Mutating a minibinder against McrA

The starting design was a helical minibinder of 92 residues, with its third and fourth helices laid against the N-terminal region of the target, the 5-methylcytosine-specific restriction endonuclease McrA from Mycobacteriaceae. All structures and binding effects described here were computed, and none were measured.

Target sequence: MAGSMKAYRLQFPYCAHPGCTRLGDHVDHIVPLAELTKNDHRRYAWSNYQTLCEPHHQQKTTADALRGKTRLR

Starting design: SLLAVIREARRVLSGLLAEVNAAGPGSEAEKERLFRKYREYRARVKREIEKSGDAFLARLMEAFEEDAAEHDEEDQAMAFIAFLEGLIEKLQ

The two are predicted to dock like this:
């Protein structure tokens, strides 16, 4: 379920990765939706959003996927 | 003021959402109140943004509406509350 990500990206257009100066390409959930219960307020909260450039988004996506596999126990 | 209307909308809608969550399954009356107030405040906040003459806020509101159109009203209301919280952070 998408929140107000388009609006978030307009307000925060730059990559949030520490030290990065690039424009962002994606709005990302800091804690992925797969790790949140259905009633968790962070599903929609701007505090759980970040804008990332493509390289940092790919890095984050890979890390999230690895955590998801280890969390299936 | 615009900020005052946004704060009122967030407070009222958050309270109604809490009532929906507390009622649990079969919360149709609580959902109906939430959806009615969501539609009212969505329109009111949009009008206040237009009256402000702030083109960037108008772009943010339009972007919210584009995202919201893909979802049912319960999801829209939750997303709107989060959007209002983001606007409060921007405007305070």
């Amino acid at each position: 379920m998408a929140g107000s990500m388009k609006a978030y990206r307009l307000q925060f257009p730059y990559c949030a990765h520490p030290g990065c100066t690039r424009l962002g390409d994606h709005v990302d959930h800091i804690v992925p939706l797969a790790e949140l219960t259905k009633n968790d307020h962070r599903r929609y909260a701007w505090s759980n959003y970040q804008t990332l450039c493509e390289p940092h988004h790919q890095q984050k996506t890979t890390a999230d996927a690895l955590r998801g596999k280890t969390r299936l126990r | 003021s615009l900020l005052a209307v946004i704060r009122e909308a967030r407070r009222v809608l958050s309270g109604l959402l809490a009532e929906v969550n507390a009622a649990g399954p079969g919360s149709e009356a609580e959902k109906e109140r939430l959806f009615r107030k969501y539609r009212e405040y969505r329109a009111r906040v949009k009008r206040e943004i237009e009256k402000s003459g702030d083109a960037f806020l108008a772009r943010l509101m339009e972007a919210f509406e584009e995202d919201a159109a893909e979802h049912d009203e319960e999801d829209q209301a939750m997303a709107f509350i989060a959007f209002l919280e983001g606007l409060i952070e921007k405007l305070q």

From helix 3, the binder's F56, L60 and A63 covered the target's K6, A7, L10 and Q11. Its E66 formed a salt bridge with K6, and D67 hydrogen-bonded to the backbone of M5 and K6. From helix 4, M78 and A82 met the target's Y44, A79 met G3, F83 lay against S4, A7 and W46, and K90 reached Q11. Every mutation was in the binder, and each candidate was built on the best design so far, the baseline.

The first candidate was E66N+H71V+A79N. E66 had paired with the target's K6, the loop residue H71 had grazed M1 and A2, and A79 had rested on G3. It scored far below the baseline. No reliable pose emerged, and the three changes could not be judged separately.

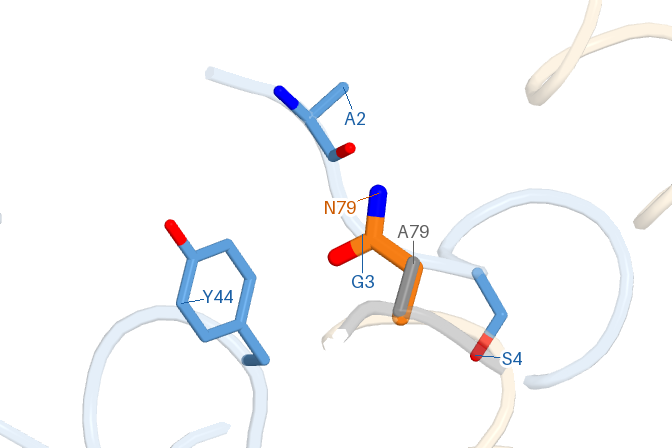
A79N, overlaid on the earlier pose near target A2, G3, S4 and Y44, with the old side chain gray, the new one orange and target residues blue. Each close-up shows one of several predicted models, with close polar atoms joined by dashes; the text follows the consensus of the predictions, so the two can differ.

Next came E66N alone, replacing the acid that paired with target K6. Computed binding fell sharply, and the pose was again uncertain. Asparagine has no charge to offer a lysine, so the lost salt bridge was the likely cause.

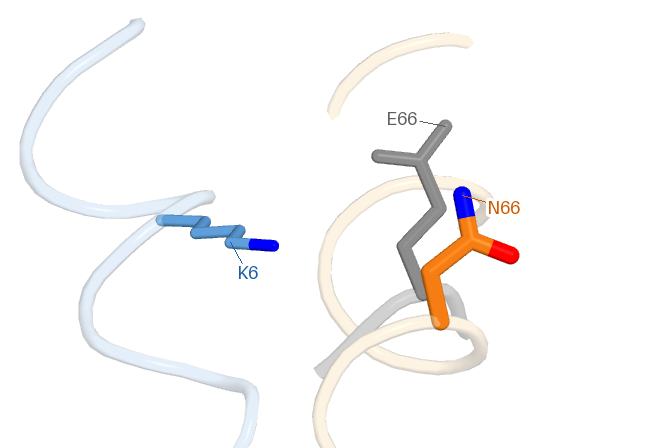
E66N beside target K6.

K90L put a leucine in helix 4 where lysine had leaned on the target's Q11. The candidate scored well below the baseline. Without a dependable pose, there were no contacts to explain why.

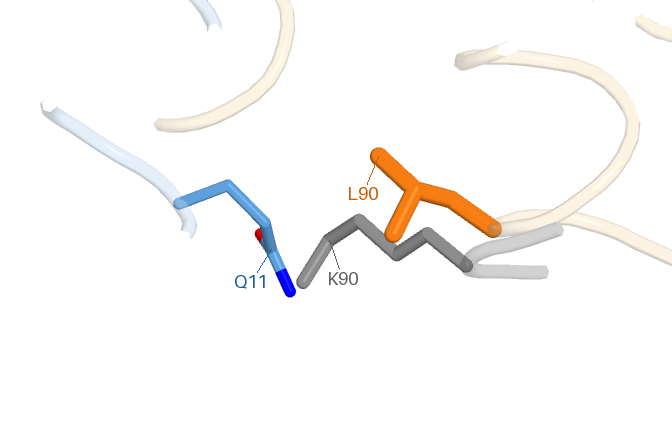
K90L beside target Q11.

K90S exchanged the same neighbor of Q11 for a small polar residue. Computed binding dropped steeply, with no settled pose. Serine may have been too short to reach Q11, though length alone would not explain the leucine result.

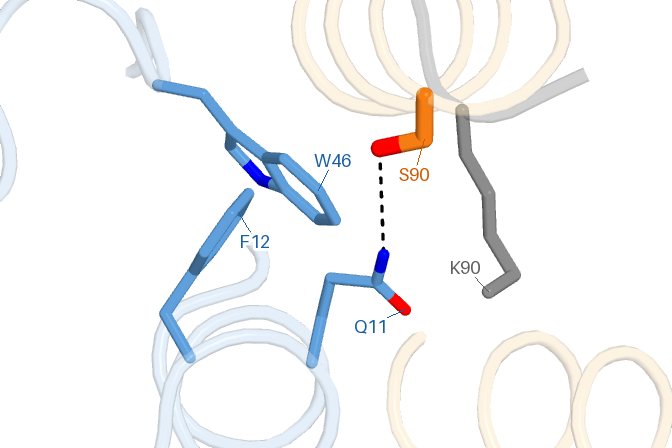
K90S near target Q11, F12 and W46.

With F56E, an acid replaced the ring covering target L10 and Q11. This scored far lower and could not be placed with confidence. A charged group is probably a poor cover for a greasy leucine.

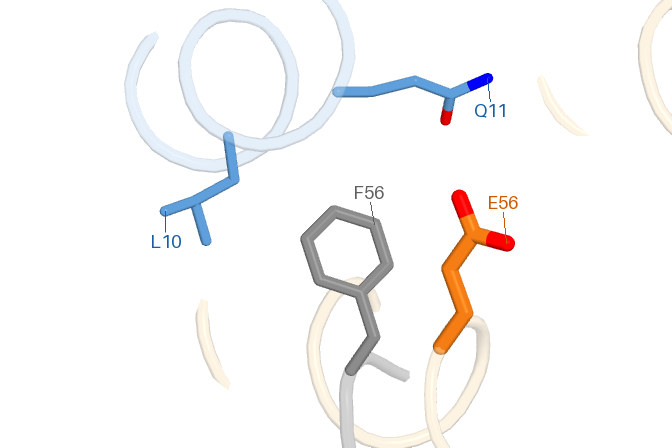
F56E near target L10 and Q11.

H71E changed the loop histidine that only brushed the target's M1 and A2. Computed binding went up, and this became the baseline. E71 packed against both residues and hydrogen-bonded to the backbone of A2, while the binder's A79 gained contact with target Y44. A flexible hydrogen-bond acceptor seemed to suit the exposed backbone at the start of the target chain.

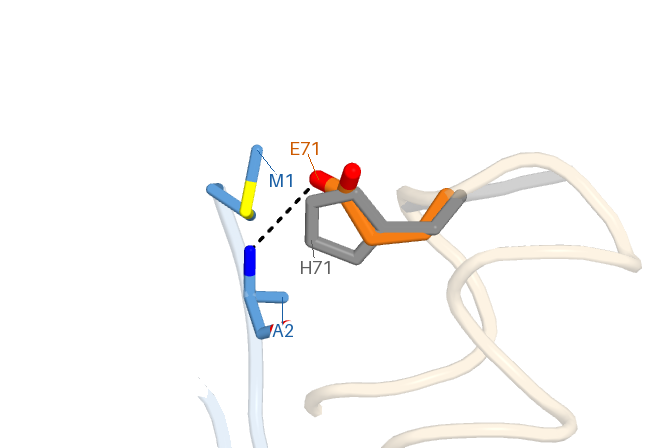
H71E beside target M1 and A2.

In R59K+D67N+D75E, R59 had lain against target L10, D67 had bonded to the backbone of M5 and K6, and D75 had bonded to Y44. The combination scored far below the new baseline, without a trustworthy pose. Each swap looked conservative, but polar contacts can depend closely on charge and reach.

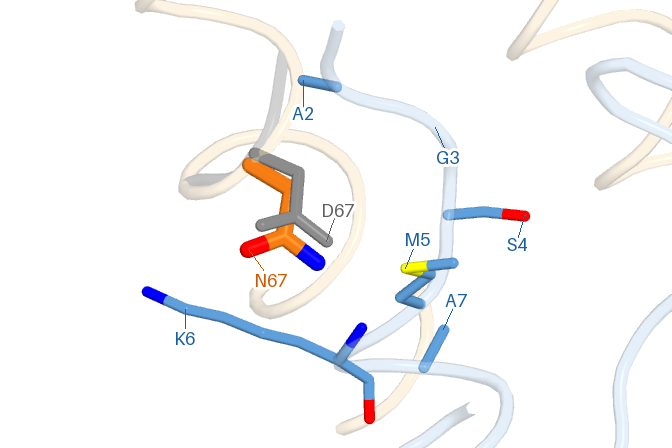
D67N, overlaid on the earlier pose near target M5 and K6.

F35D+A82G+K90L followed. F35, in helix 2, had no lasting target contact, A82 had packed against Y44, and K90 had both touched and hydrogen-bonded to Q11. The candidate scored above the baseline, and all three mutations were carried forward. D35 made no steady contact, G82 only skimmed Y44 and W46, and L90 packed against Q11 without the hydrogen bond. These contacts did not explain the gain. K90L had fared badly alone on the starting design, so its effect apparently depended on the surrounding sequence.

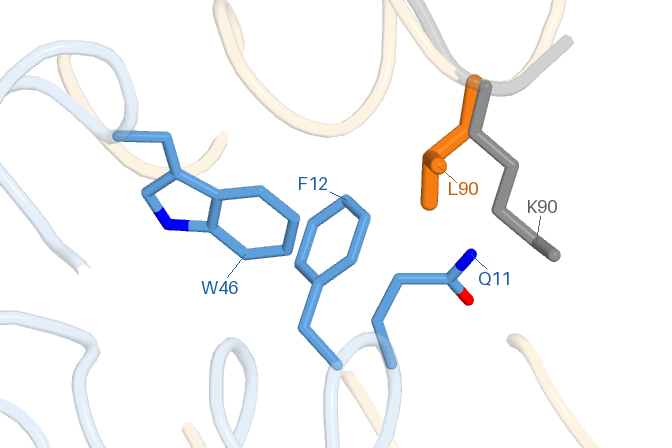
K90L near target Q11, F12 and W46.

A63Q+D75Y+L90Q altered an alanine lying against target K6 and A7, the aspartate bonded to Y44, and the leucine beside Q11. Computed binding went down heavily, and no clear pose remained. Larger residues at 63 and 75 may have crowded the interface, though no mutation was isolated.

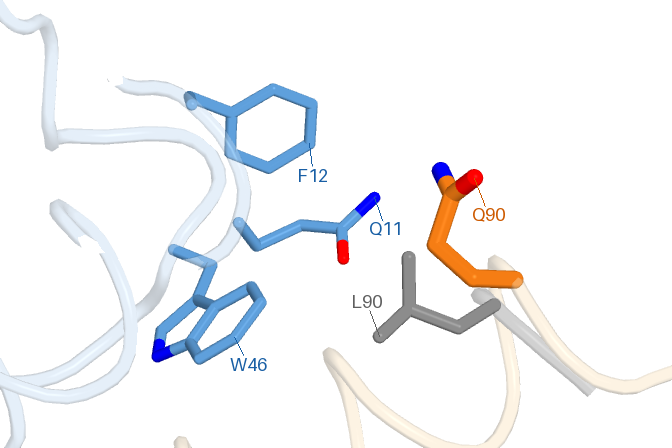
L90Q, overlaid on the earlier pose near target Q11, F12 and W46.

E66D shortened the acid paired with target K6. It scored about level with the baseline, which kept E66. Aspartate preserved the salt bridge and also packed against the lysine. Set beside E66N, this suggested that charge mattered more than length here.

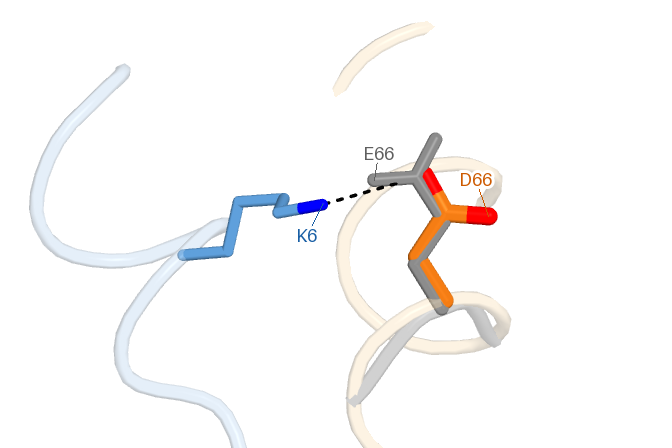
E66D beside target K6.

In F56L+G82N+F83Y, F56 had covered target L10 and Q11, G82 had skimmed Y44 and W46, and F83 had lain against S4, A7 and W46. The result scored far below the baseline and had no credible pose. A smaller cover for L10, or new polar groups near W46, could have been responsible.

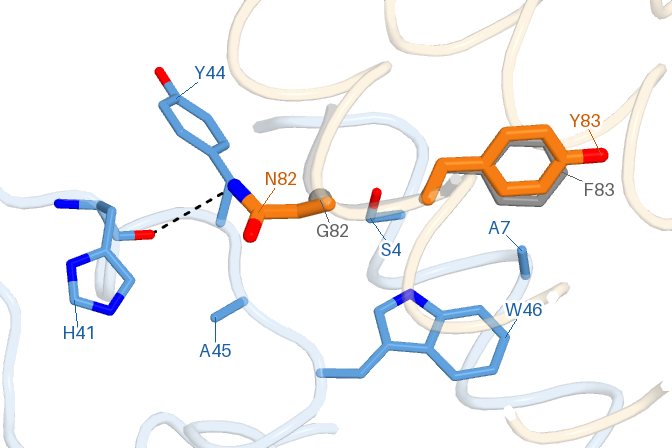
F83Y and G82N near target S4, A7, Y44 and W46.

E66R+D67S+M78I replaced both acids at the target's K6, along with the methionine resting on Y44. Computed binding plunged, leaving the pose unresolved. Arginine would be expected to repel K6, although the other changes may have contributed.

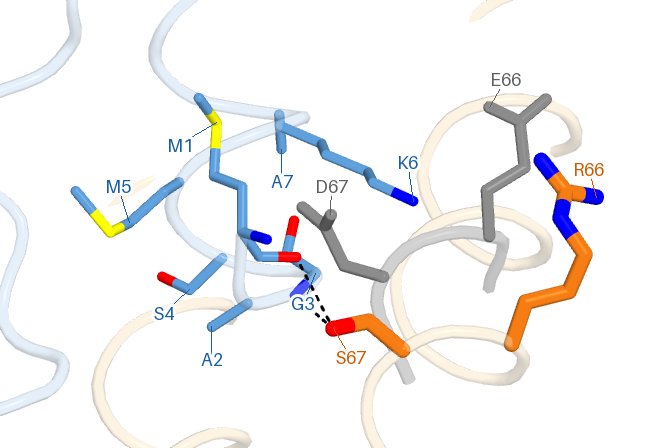
D67S and E66R near target G3, M5 and K6.

E30P+G82A+L90K changed a helix 2 residue with no steady target contact and restored the original residues where G82 skimmed Y44 and W46 and L90 touched Q11. It scored much lower than the baseline. A82 packed against Y44 again and K90 regained its hydrogen bond to Q11, so the contacts offered no explanation. The reversions may have undone the earlier gain, or proline may have disturbed helix 2.

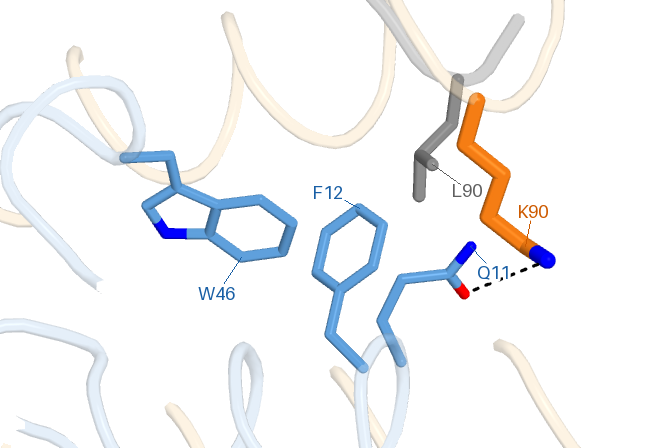
L90K near target Q11, F12 and W46.

D67Q on its own replaced the aspartate that touched target G3 and K6 and bonded to the backbone of M5 and K6. Computed binding went down by a wide margin. Glutamine kept those backbone bonds but packed against A2 and G3, losing the packing on K6. The site probably preferred a short, negative side chain, as is typical where backbone amides lie exposed at the start of a helix.

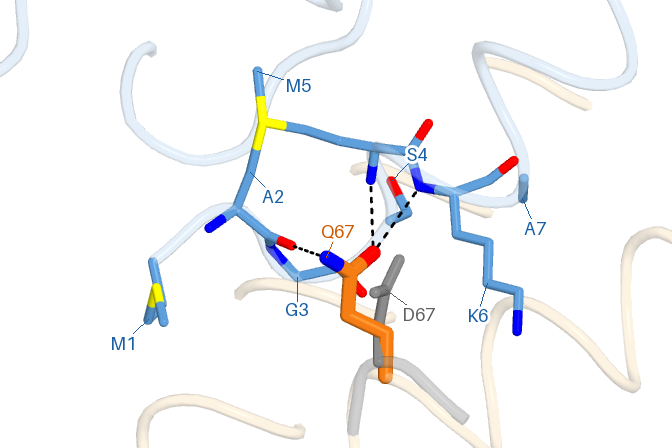
D67Q near target A2, G3, M5 and K6.

For R59K+A63V+F83Y, the old residues had touched target L10, then K6 and A7, then S4, A7 and W46, respectively. The candidate scored below the baseline. K59 hardly reached L10, V63 added contact with it, and Y83 kept the same neighbors. Elsewhere, the binder lost the E66 salt bridge to K6 and the D75 hydrogen bond to Y44. Added bulk may have shifted the helices enough to break them.

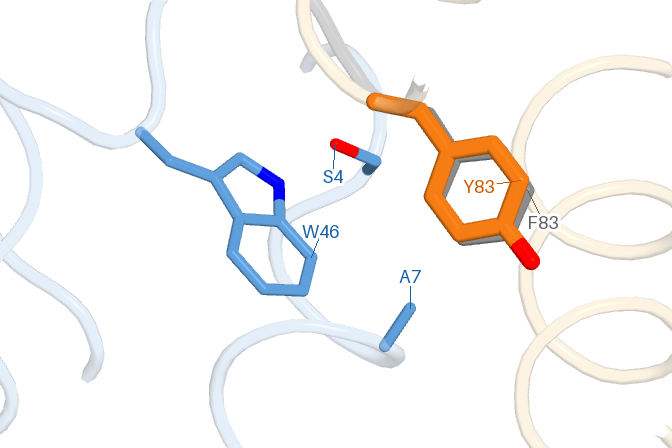
F83Y near target S4, A7 and W46.

F56Y+D75E+L90G changed the ring on target L10 and Q11, the aspartate that touched and bonded to Y44, and the leucine on Q11. Computed binding declined steeply. Y56 hydrogen-bonded to Q11 and to the backbone of L10 and Q11, in place of packing. E75 kept its bond to Y44 but not its packing, G90 made no steady contact, and the binder's F64 left target S4. The new hydrogen bonds apparently could not make up for the lost packing.

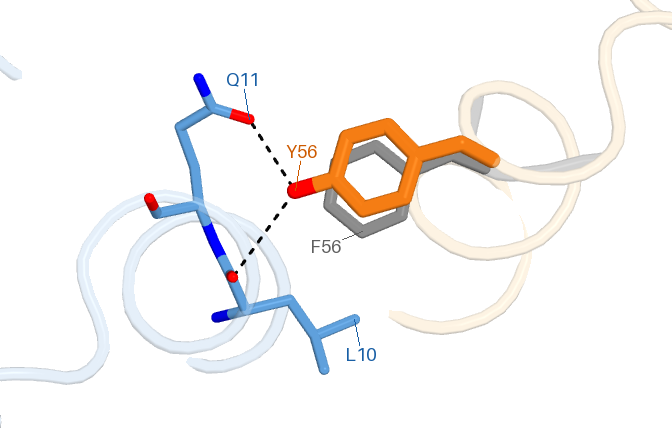
F56Y near target L10 and Q11.

E71Q removed the charge from the loop glutamate, which in this baseline bonded to the backbone of target G3. Computed binding held roughly steady, and E71 stayed. Glutamine made the same bond, and the binder's D67 gained contact with S4. Hydrogen bonding, more than charge, seemed to count here.

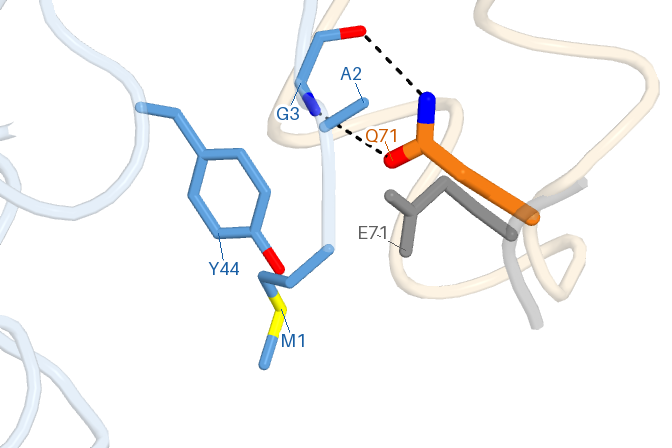
E71Q near target M1, A2, G3 and Y44.

E70Q neutralized a helix 3 residue with no regular target contact. It scored about the same and was not kept. Q70 made no steady contact either, which probably explained the indifference.

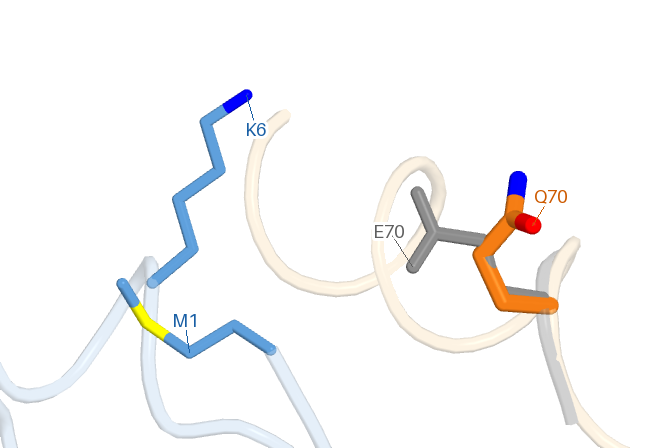
E70Q near target M1 and K6.

In A63S+E74I+M78Y, A63 had sat against target K6 and A7, E74 had no lasting contact, and M78 had rested on Y44. The candidate scored far below the baseline, and its pose was unreliable. A hydroxyl in the snug site at 63, or a bulky ring at 78, might have been the cause.

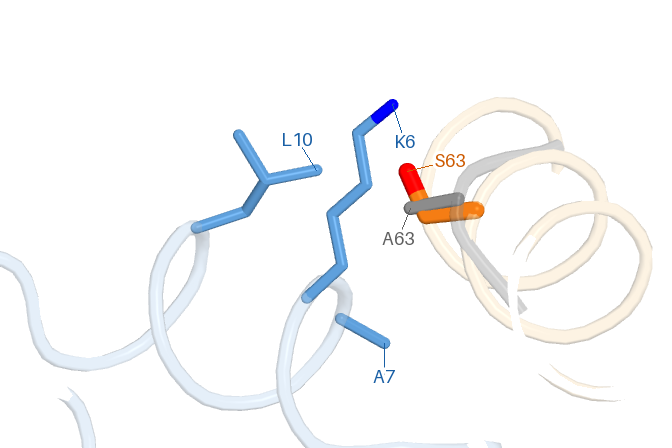
A63S near target K6, A7 and L10.

The best design overall was therefore F35D+H71E+A82G+K90L. It scored far above the starting design and had a confidently predicted interface.

Final design: SLLAVIREARRVLSGLLAEVNAAGPGSEAEKERLDRKYREYRARVKREIEKSGDAFLARLMEAFEEDAAEEDEEDQAMAFIGFLEGLIELLQ

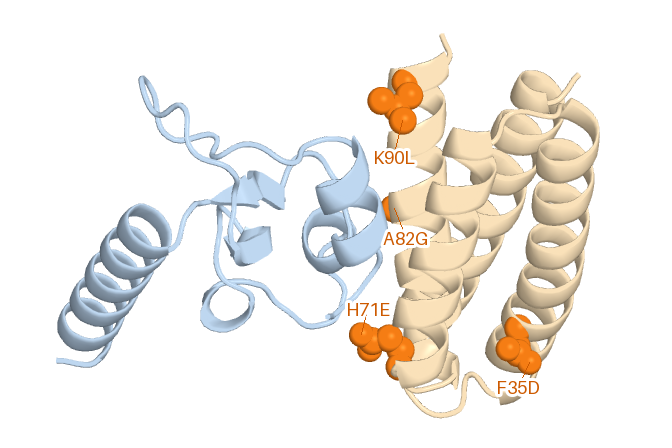
The whole final complex, with the target pale blue, the binder pale orange and side chains that differ from the start as orange spheres.

So what did this target want from a binder? The predictions favored acids around the target's K6: glutamate or aspartate at binder position 66 for the salt bridge, and aspartate at 67 for the neighboring backbone. At 71, glutamate or glutamine served to hydrogen-bond to the target's N-terminal backbone. Nonpolar packing carried much of the rest, with F56, L60 and a small A63 along the target's A7 and L10, and F83 against S4, A7 and W46. The binder's D75, M78 and A79 held target Y44. G82 and L90 belonged to the best design, but their benefit appeared only together with D35.

The predictions argued against removing the charge at 66, putting glutamine at 67, or placing an acid at 56. Extra bulk or polarity at 63 and 83 also fared poorly, though only in combinations, so that warning is less certain.